# Computed Effects of Side-Chain Changes in a Minibinder Against the mRNA Interferase RelE/StbE from Halanaerobiales

Target, possibly one domain of the full protein: MKLKFHPEVKNDIDNLDGSVKPRLKSTLNKIKRSPELGKPLGNKSGIDLSGCLKIYFYRKKYRVVYQIMNEEEVMVWSVGKREDQVVYISAYKRILEKGR

Starting minibinder: GFEGFRDRVYEVPDESLAAFREAVGKGDEEELEARIDGGLAELERIEKGLSKEDQVKAEDYFEMLDDIYNAVGPEAALAVYEERKAELEKKYQ

Computed backbone of the complex, before any changes:
């Protein structure tokens, strides 16, 4: 699978501590090889991420939100800390921007 | 790669996972997640007290826990956490 990234994911990555970035790289490689291993997301409280997947990394403290777009491509929508809904809100907004 | 990831997800047989889920799985999903978070925090506390050599080994173990949680589920991760905690308590009595 080929990974594609929403442009704002660069800022998500740049905001990570240096110790987290190597673990993110390892996690992205796992997604590229086996994207189906992520946990499905859904619609919660009006934040509809149905069709997206999540994967935790760095001692379950961070998440990648991504989507299998077709048989060849995976879109990474957001990366962030496992705090409340920040990573999910970012993914949702970015998906809405791409959707129109 | 994927072979390495699969190897680390490795060693929880389907029968054992089903039995573990039965023993745990009538509980609240949020309670199970809280137990995992508490277990991770405890392992982190123990890790800070280890030698630098053992801290390097602990890092691989935390990545394995993430891999098991992501690929198999929270019940499998909790089982591996309890095994790791017991191992460390035995080694560093």
């Amino acid at each position: 699978m080929k990974l594609k990234f929403h442009p704002e994911v660069k800022n998500d990555i740049d905001n990570l501590d240096g110790s987290v970035k190597p673990r993110l790289k390892s996690t992205l490689n796992k997604i590229k090889r086996s994207p189906e291993l992520g946990k499905p997301l859904g619609n919660k409280s009006g934040i509809d991420l149905s069709g997206c997947l999540k994967i935790y990394f760095y001692r379950k403290k961070y998440r990648v939100v991504y989507q299998i777009m077709n048989e060849e491509e995976v879109m990474v929508w957001s990366v962030g800390k496992r705090e409340d809904q920040v990573v999910y809100i970012s993914a949702y907004k970015r998906i809405l921007e791409k959707g129109r | 790669g994927f072979e390495g990831f699969r190897d680390r997800v490795y060693e929880v047989p389907d029968e054992s996972l089903a039995a573990f889920r039965e023993a745990v799985g009538k509980g609240d999903e949020e309670e199970l997640e809280a137990r995992i978070d508490g277990g991770l925090a405890e392992l982190e506390r123990i890790e800070k007290g280890l030698s630098k050599e053992d801290q390097v080994k602990a890092e691989d173990y935390f990545e394995m826990l993430d891999d098991i949680y992501n690929a198999v589920g929270p019940e499998a991760a909790l089982a591996v956490y309890e095994e790791r905690k017991a191992e460390l308590e035995k080694k560093y009595q």

All structures here are computed models, and every comparison of binding rests on a structure prediction model's score for the interface, not on a laboratory measurement.

## D37S, D66A and D67A

This candidate replaces three aspartates of the starting design. D37, on helix 2, forms salt bridges with target K60 and R82. On helix 3, D66 lies against F57 and R59 and hydrogen-bonds to the backbone of Y58, R59 and K60, while D67 pairs with K30. The candidate is far inferior by the score, so the starting design remains the best design so far. The model settles on no reliable placement for the new side chains. A likely reason is the loss of three negative charges facing a basic surface, though the changes cannot be separated.

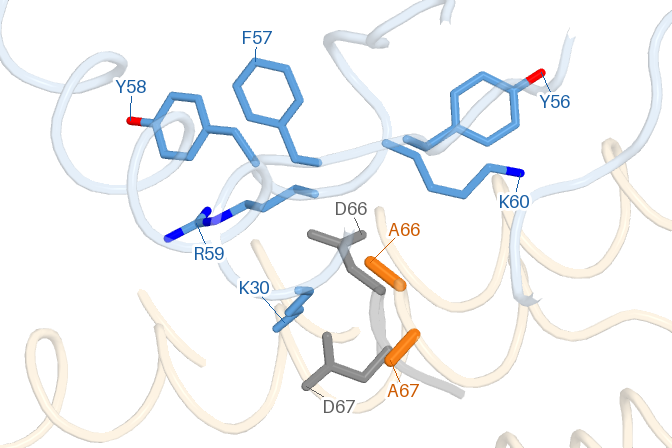
Close-up of D66A and D67A with target residues K30, Y56, F57, Y58, R59 and K60; the old side chains are gray, the new ones orange and the target's residues blue. Each close-up shows one of several predicted models, with close polar atoms joined by dashes; a bond that most other predictions lack is treated as absent in the text.

## A76Q

A76, on helix 4, has no steady contact with the target. The change gives it a longer, polar side chain. The candidate ranks higher than the starting design, and A76Q is carried forward. Q76 makes only marginal contact with target L37, while the whole pose shifts: binder E33 gains a salt bridge with R82, D37 loses its one with K60, and Y69 no longer touches Y56. These mixed contacts do not clearly explain the predicted gain.

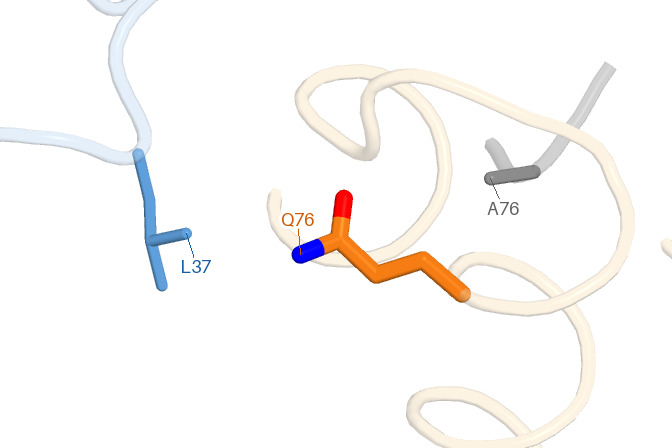
Close-up of A76Q near target residue L37, with the old binder laid onto the new pose.

## D66E

D66 sits mid-interface on helix 3, against target F57 and R59, with hydrogen bonds to the backbone of Y58, R59 and K60. Glutamate keeps the negative charge on a longer side chain. By the score, this candidate is inferior to the best design so far, and D66 stays. E66 now bonds to the backbone of F57, Y58 and R59, and rests on Y56 and F57. Since charge is conserved, the extra length probably suits this spot less well.

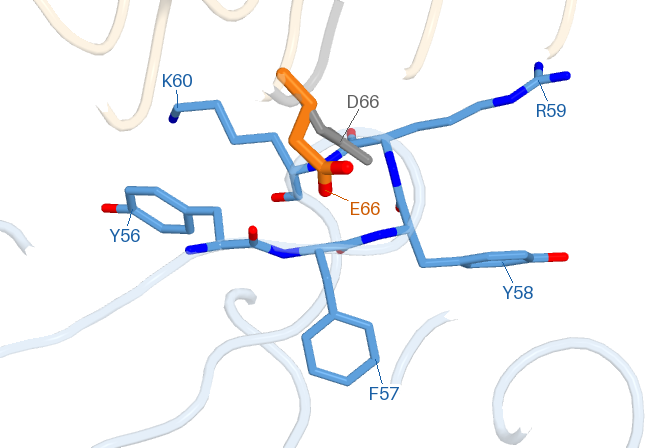
Close-up of D66E with target residues Y56, F57, Y58, R59 and K60.

## V80I

V80 is on helix 4, without steady contact with the target. Isoleucine is slightly larger and equally nonpolar. The candidate scores level with the best design so far, and V80 is kept. I80 makes no steady contact either, which fits a mild change away from the interface.

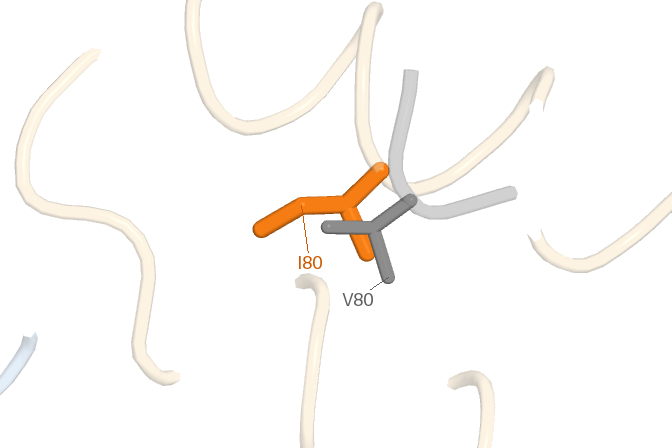
Close-up of V80I, where no target residue is close enough to be drawn.

## E63K

E63, on helix 3, forms salt bridges with target R23 and K30, lies against R23 and hydrogen-bonds to S26. The change swaps its negative charge for a positive one. The candidate scores below the best design so far, so E63 stays. K63 keeps only its contact with R23, and neighboring D66 loses its packing against F57 and R59 and its bond to the backbone of K60. Placing a positive charge beside basic residues is the probable cause.

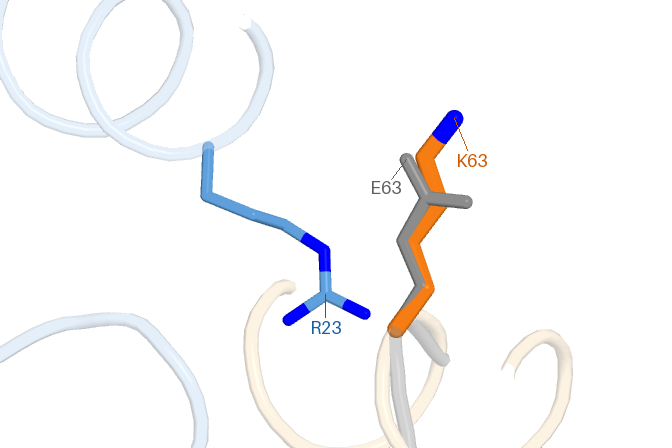
Close-up of E63K with target residue R23, with the old binder laid onto the new pose.

## I36Q

I36, on helix 2, rests its nonpolar side chain against target K60. Glutamine is similar in reach but polar. This candidate is superior by the score, and I36Q joins A76Q in the best design so far. Q36 hydrogen-bonds to K60; nearby, E33 gains a hydrogen bond to Y56 and D37 a salt bridge with K60. A polar partner probably suits the charged lysine better than a greasy one.

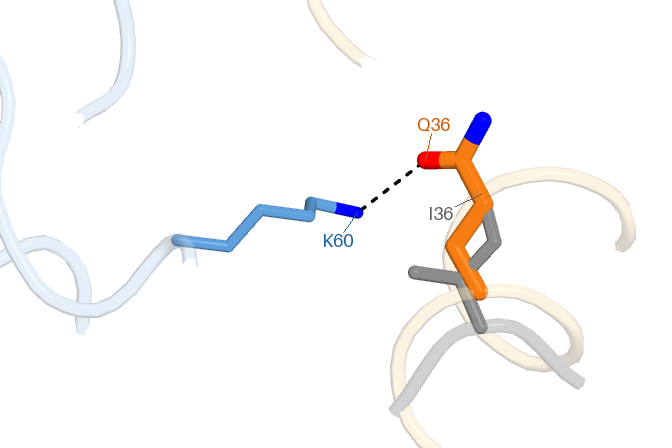
Close-up of I36Q with target residue K60.

## Q36E, E59Y and N70F

Here Q36, which hydrogen-bonds to target K60, becomes an acid. On helix 3, E59 forms salt bridges with R23 and R59, plus a backbone hydrogen bond to R23, and becomes tyrosine. N70, near the end of that helix, touches I55 and Y56 and hydrogen-bonds to the backbone of Y56; it becomes phenylalanine. The candidate ranks far lower than the best design so far, and none of the changes is kept. No dependable pose emerges, so there are no new contacts to read. Losing the charge of E59 and the polar group of N70 may both contribute.

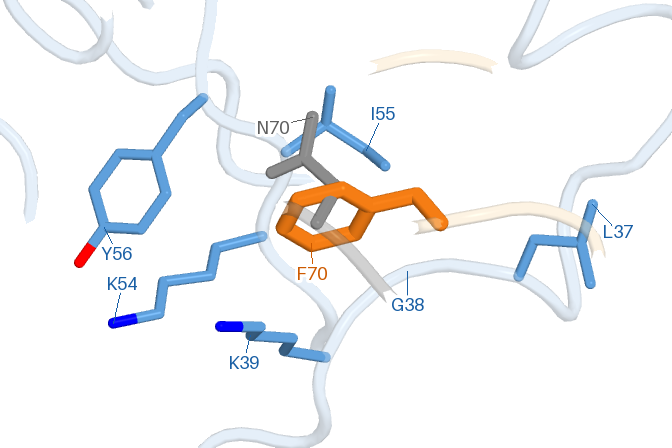
Close-up of N70F with target residues L37, G38, K39, K54, I55 and Y56, with the variant laid onto the earlier design's pose.

## P13V, V72T and G73E

P13, on helix 1, and G73, in the loop between helices 3 and 4, have no steady target contact; V72, in the same loop, lies against target K39. The changes bring in valine, threonine and glutamate. The candidate scores above the best design so far, and all three are carried forward together. T72 still lies against K39, and V13 and E73 still touch nothing steadily. The contacts therefore leave the predicted gain unexplained, and it cannot be assigned to any one change.

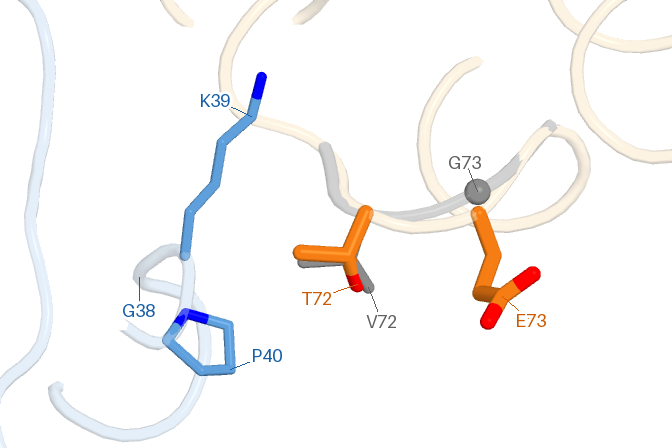
Close-up of V72T and G73E with target residues G38, K39 and P40.

## D37N, E59L and F62L

D37 pairs with target K60 and R82, E59 pairs with R23 and R59, and F62, on helix 3, rests against R59. The changes remove two charges and one aromatic ring. By the score this candidate is far inferior, and the best design so far is unchanged. N37 keeps a hydrogen bond to K60, L59 merely touches R23, and L62 still rests on R59. Elsewhere, E33 loses its salt bridge with K39 and Q36 its hydrogen bond to K60. The lost negative charges are a plausible cause, but the three changes are not isolated.

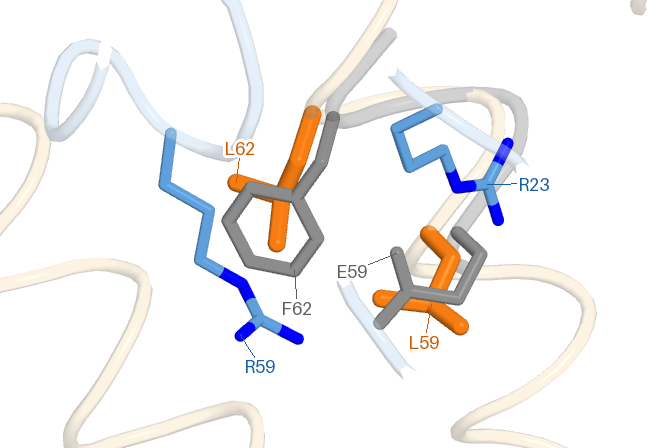
Close-up of E59L and F62L with target residues R23 and R59.

## D66I

This change puts a nonpolar, branched side chain in place of D66, which touches target F57 and R59 and hydrogen-bonds to the backbone of Y58, R59 and K60. The candidate ranks lower than the best design so far, and D66 is retained. I66 lies against Y56, R59 and K60, but every one of those backbone hydrogen bonds is gone. Isoleucine's side chain cannot form them, which probably outweighs its added nonpolar contact.

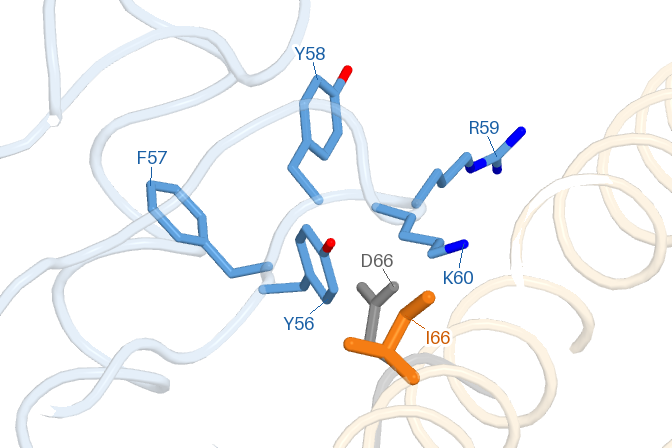
Close-up of D66I with target residues Y56, F57, Y58, R59 and K60.

## E59D

E59 forms salt bridges with target R23 and R59. Aspartate carries the same charge on a shorter side chain. The candidate ranks about even with the best design so far, and E59 stays. D59 keeps the pairing with R59 but loses the one with R23, and E44 no longer lies against R59. The retained negative charge may be what holds the score steady.

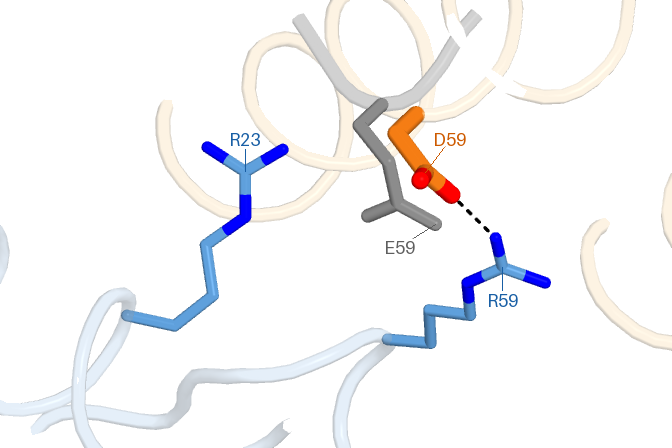
Close-up of E59D with target residues R23 and R59.

## L40R

L40, on helix 2, rests against target K60. Arginine is longer and positively charged. The candidate is inferior by the score, and L40 remains. R40 does gain packing against R59 and a hydrogen bond to its backbone, yet it sits close to K61 and R82, while E33 loses its salt bridge with K60. Repulsion between like charges is the likely cost.

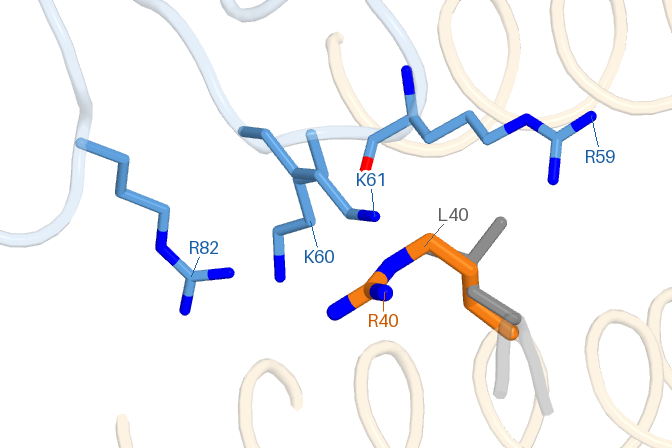
Close-up of L40R with target residues R59, K60, K61 and R82.

## E44L, F62R and Q76N

E44, on helix 2, forms salt bridges with target R59 and K61 and lies against R59. F62 also rests on R59, and Q76 grazes L37. The changes make these leucine, arginine and asparagine. The candidate scores far below the best design so far, which stands. The model finds no trustworthy placement for the new residues. Removing a negative charge and adding a positive one near R59 probably hurts, though the contributions cannot be divided.

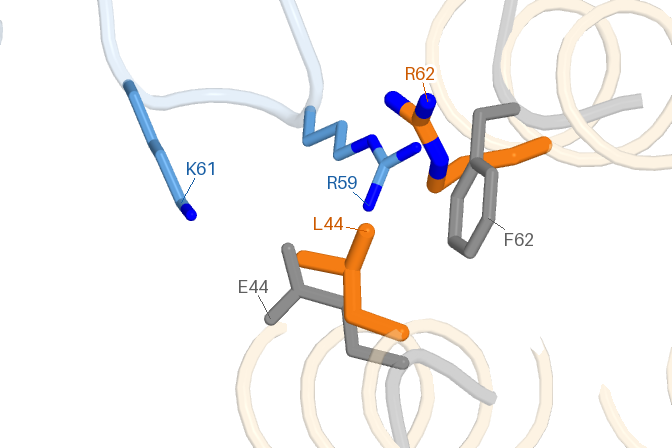
Close-up of E44L and F62R with target residues R59 and K61, with the variant laid onto the earlier design's pose.

## F62A, D67S and N70P

F62 lies against target R59, D67 pairs with K30, and N70 touches I55 and Y56 while hydrogen-bonding to the backbone of Y56. Alanine, serine and proline replace them. This candidate ranks far lower, and nothing is carried forward. A62 only grazes R59, S67 has slight contact with K30 and L37, and P70 touches K39 and Y56 without the hydrogen bond. E44 also loses its contacts with R59. The smaller, uncharged replacements at 62 and 67 probably hold the target less firmly, but this group does not show which change matters most.

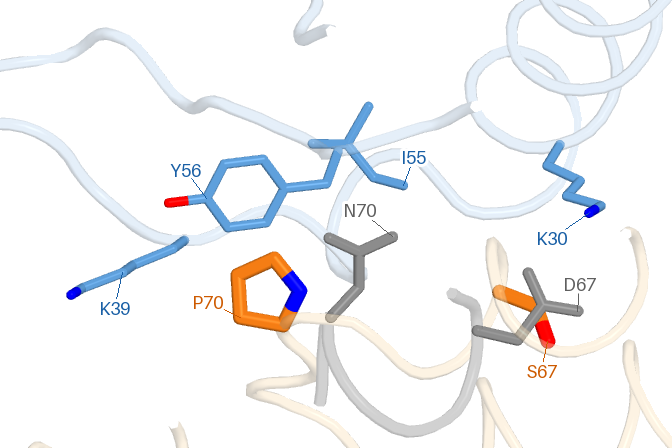
Close-up of N70P and D67S with target residues K30, K39, I55 and Y56.

## D66H

Histidine replaces D66, whose contacts are F57 and R59 and the backbone of Y58, R59 and K60. The candidate is far inferior by the score, and D66 stays. H66 touches F57, Y58 and R59 but hydrogen-bonds only to the backbone of R59; E63 loses its bond to S26 and E33 its salt bridge with K39. Losing the aspartate's negative charge among basic residues is a probable factor.

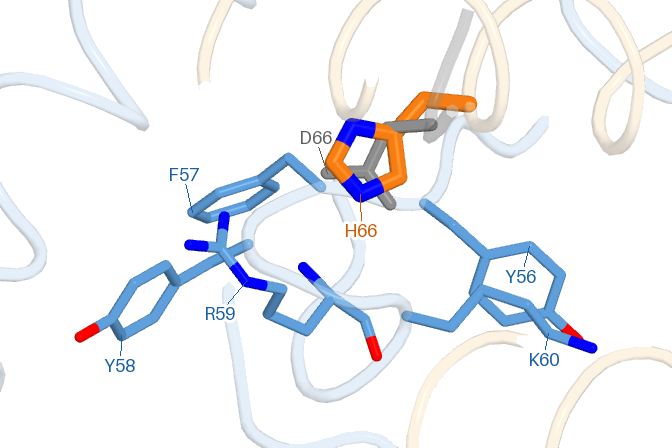
Close-up of D66H with target residues Y56, F57, Y58, R59 and K60.

## Q36M, P74A and Q76A

Q36 hydrogen-bonds to target K60, Q76 grazes L37, and P74, at helix 4, has no steady contact. They become methionine, alanine and alanine. The candidate scores below the best design so far, and none of the changes is kept. M36 rests against K60 without a hydrogen bond, and A74 and A76 make no steady contact. D66 gains a salt bridge with R23, while E33 loses one with K39. The lost polar contact at 36 is a plausible contributor, not an isolated cause.

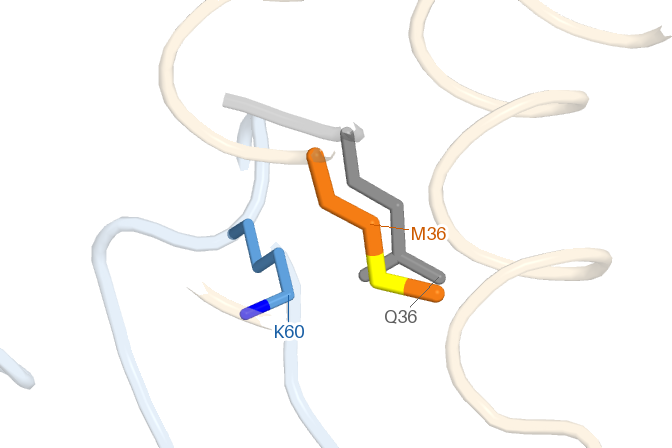
Close-up of Q36M with target residue K60.

## The Overall Best Design

The overall best design carries P13V, I36Q, V72T, G73E and A76Q, and is far superior to the starting design by the score. Its interface is predicted with confidence.

Final minibinder: GFEGFRDRVYEVVDESLAAFREAVGKGDEEELEARQDGGLAELERIEKGLSKEDQVKAEDYFEMLDDIYNATEPEQALAVYEERKAELEKKYQ

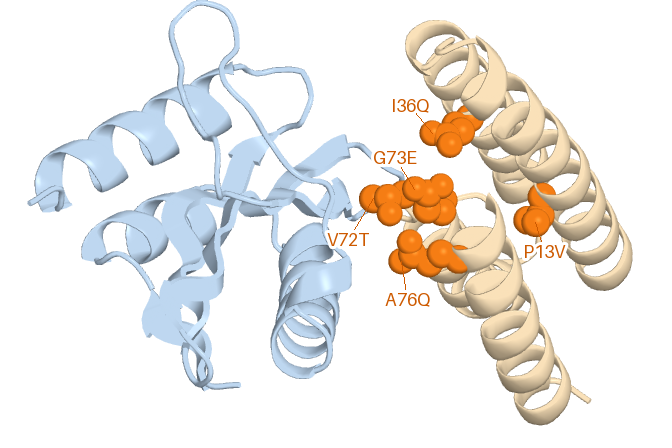
The whole final complex, with the target in pale blue, the binder in pale orange and the side chains that differ from the start as orange spheres.

## What This Target Wants from a Binder

The predictions favor an acidic face on helices 2 and 3, set against the target's R23, K30, K39, R59, K60, K61 and R82. Position 66 gives the clearest lesson: aspartate outranks glutamate, isoleucine and histidine, each tried alone. Position 63 favors glutamate over lysine. Position 59 tolerates either acid, while its uncharged replacements appear only in groups that fall far behind.

At position 36, glutamine outranks isoleucine; glutamate and methionine there were tried only alongside other changes. Position 40 favors leucine over arginine. Keeping acids at 37, 44 and 67, phenylalanine at 62 and asparagine at 70 is the cautious choice, since every group that alters them ranks far lower, but no single change proves their worth. E33 and E47 also form predicted salt bridges, yet neither was varied.

Away from the main contacts, glutamine at 76 is favored over alanine for reasons the contacts do not reveal, and the gain from 13, 72 and 73 belongs to the three together. Above all, the predictions advise against adding positive charge to the binder's contact face, or giving up the aspartate at 66.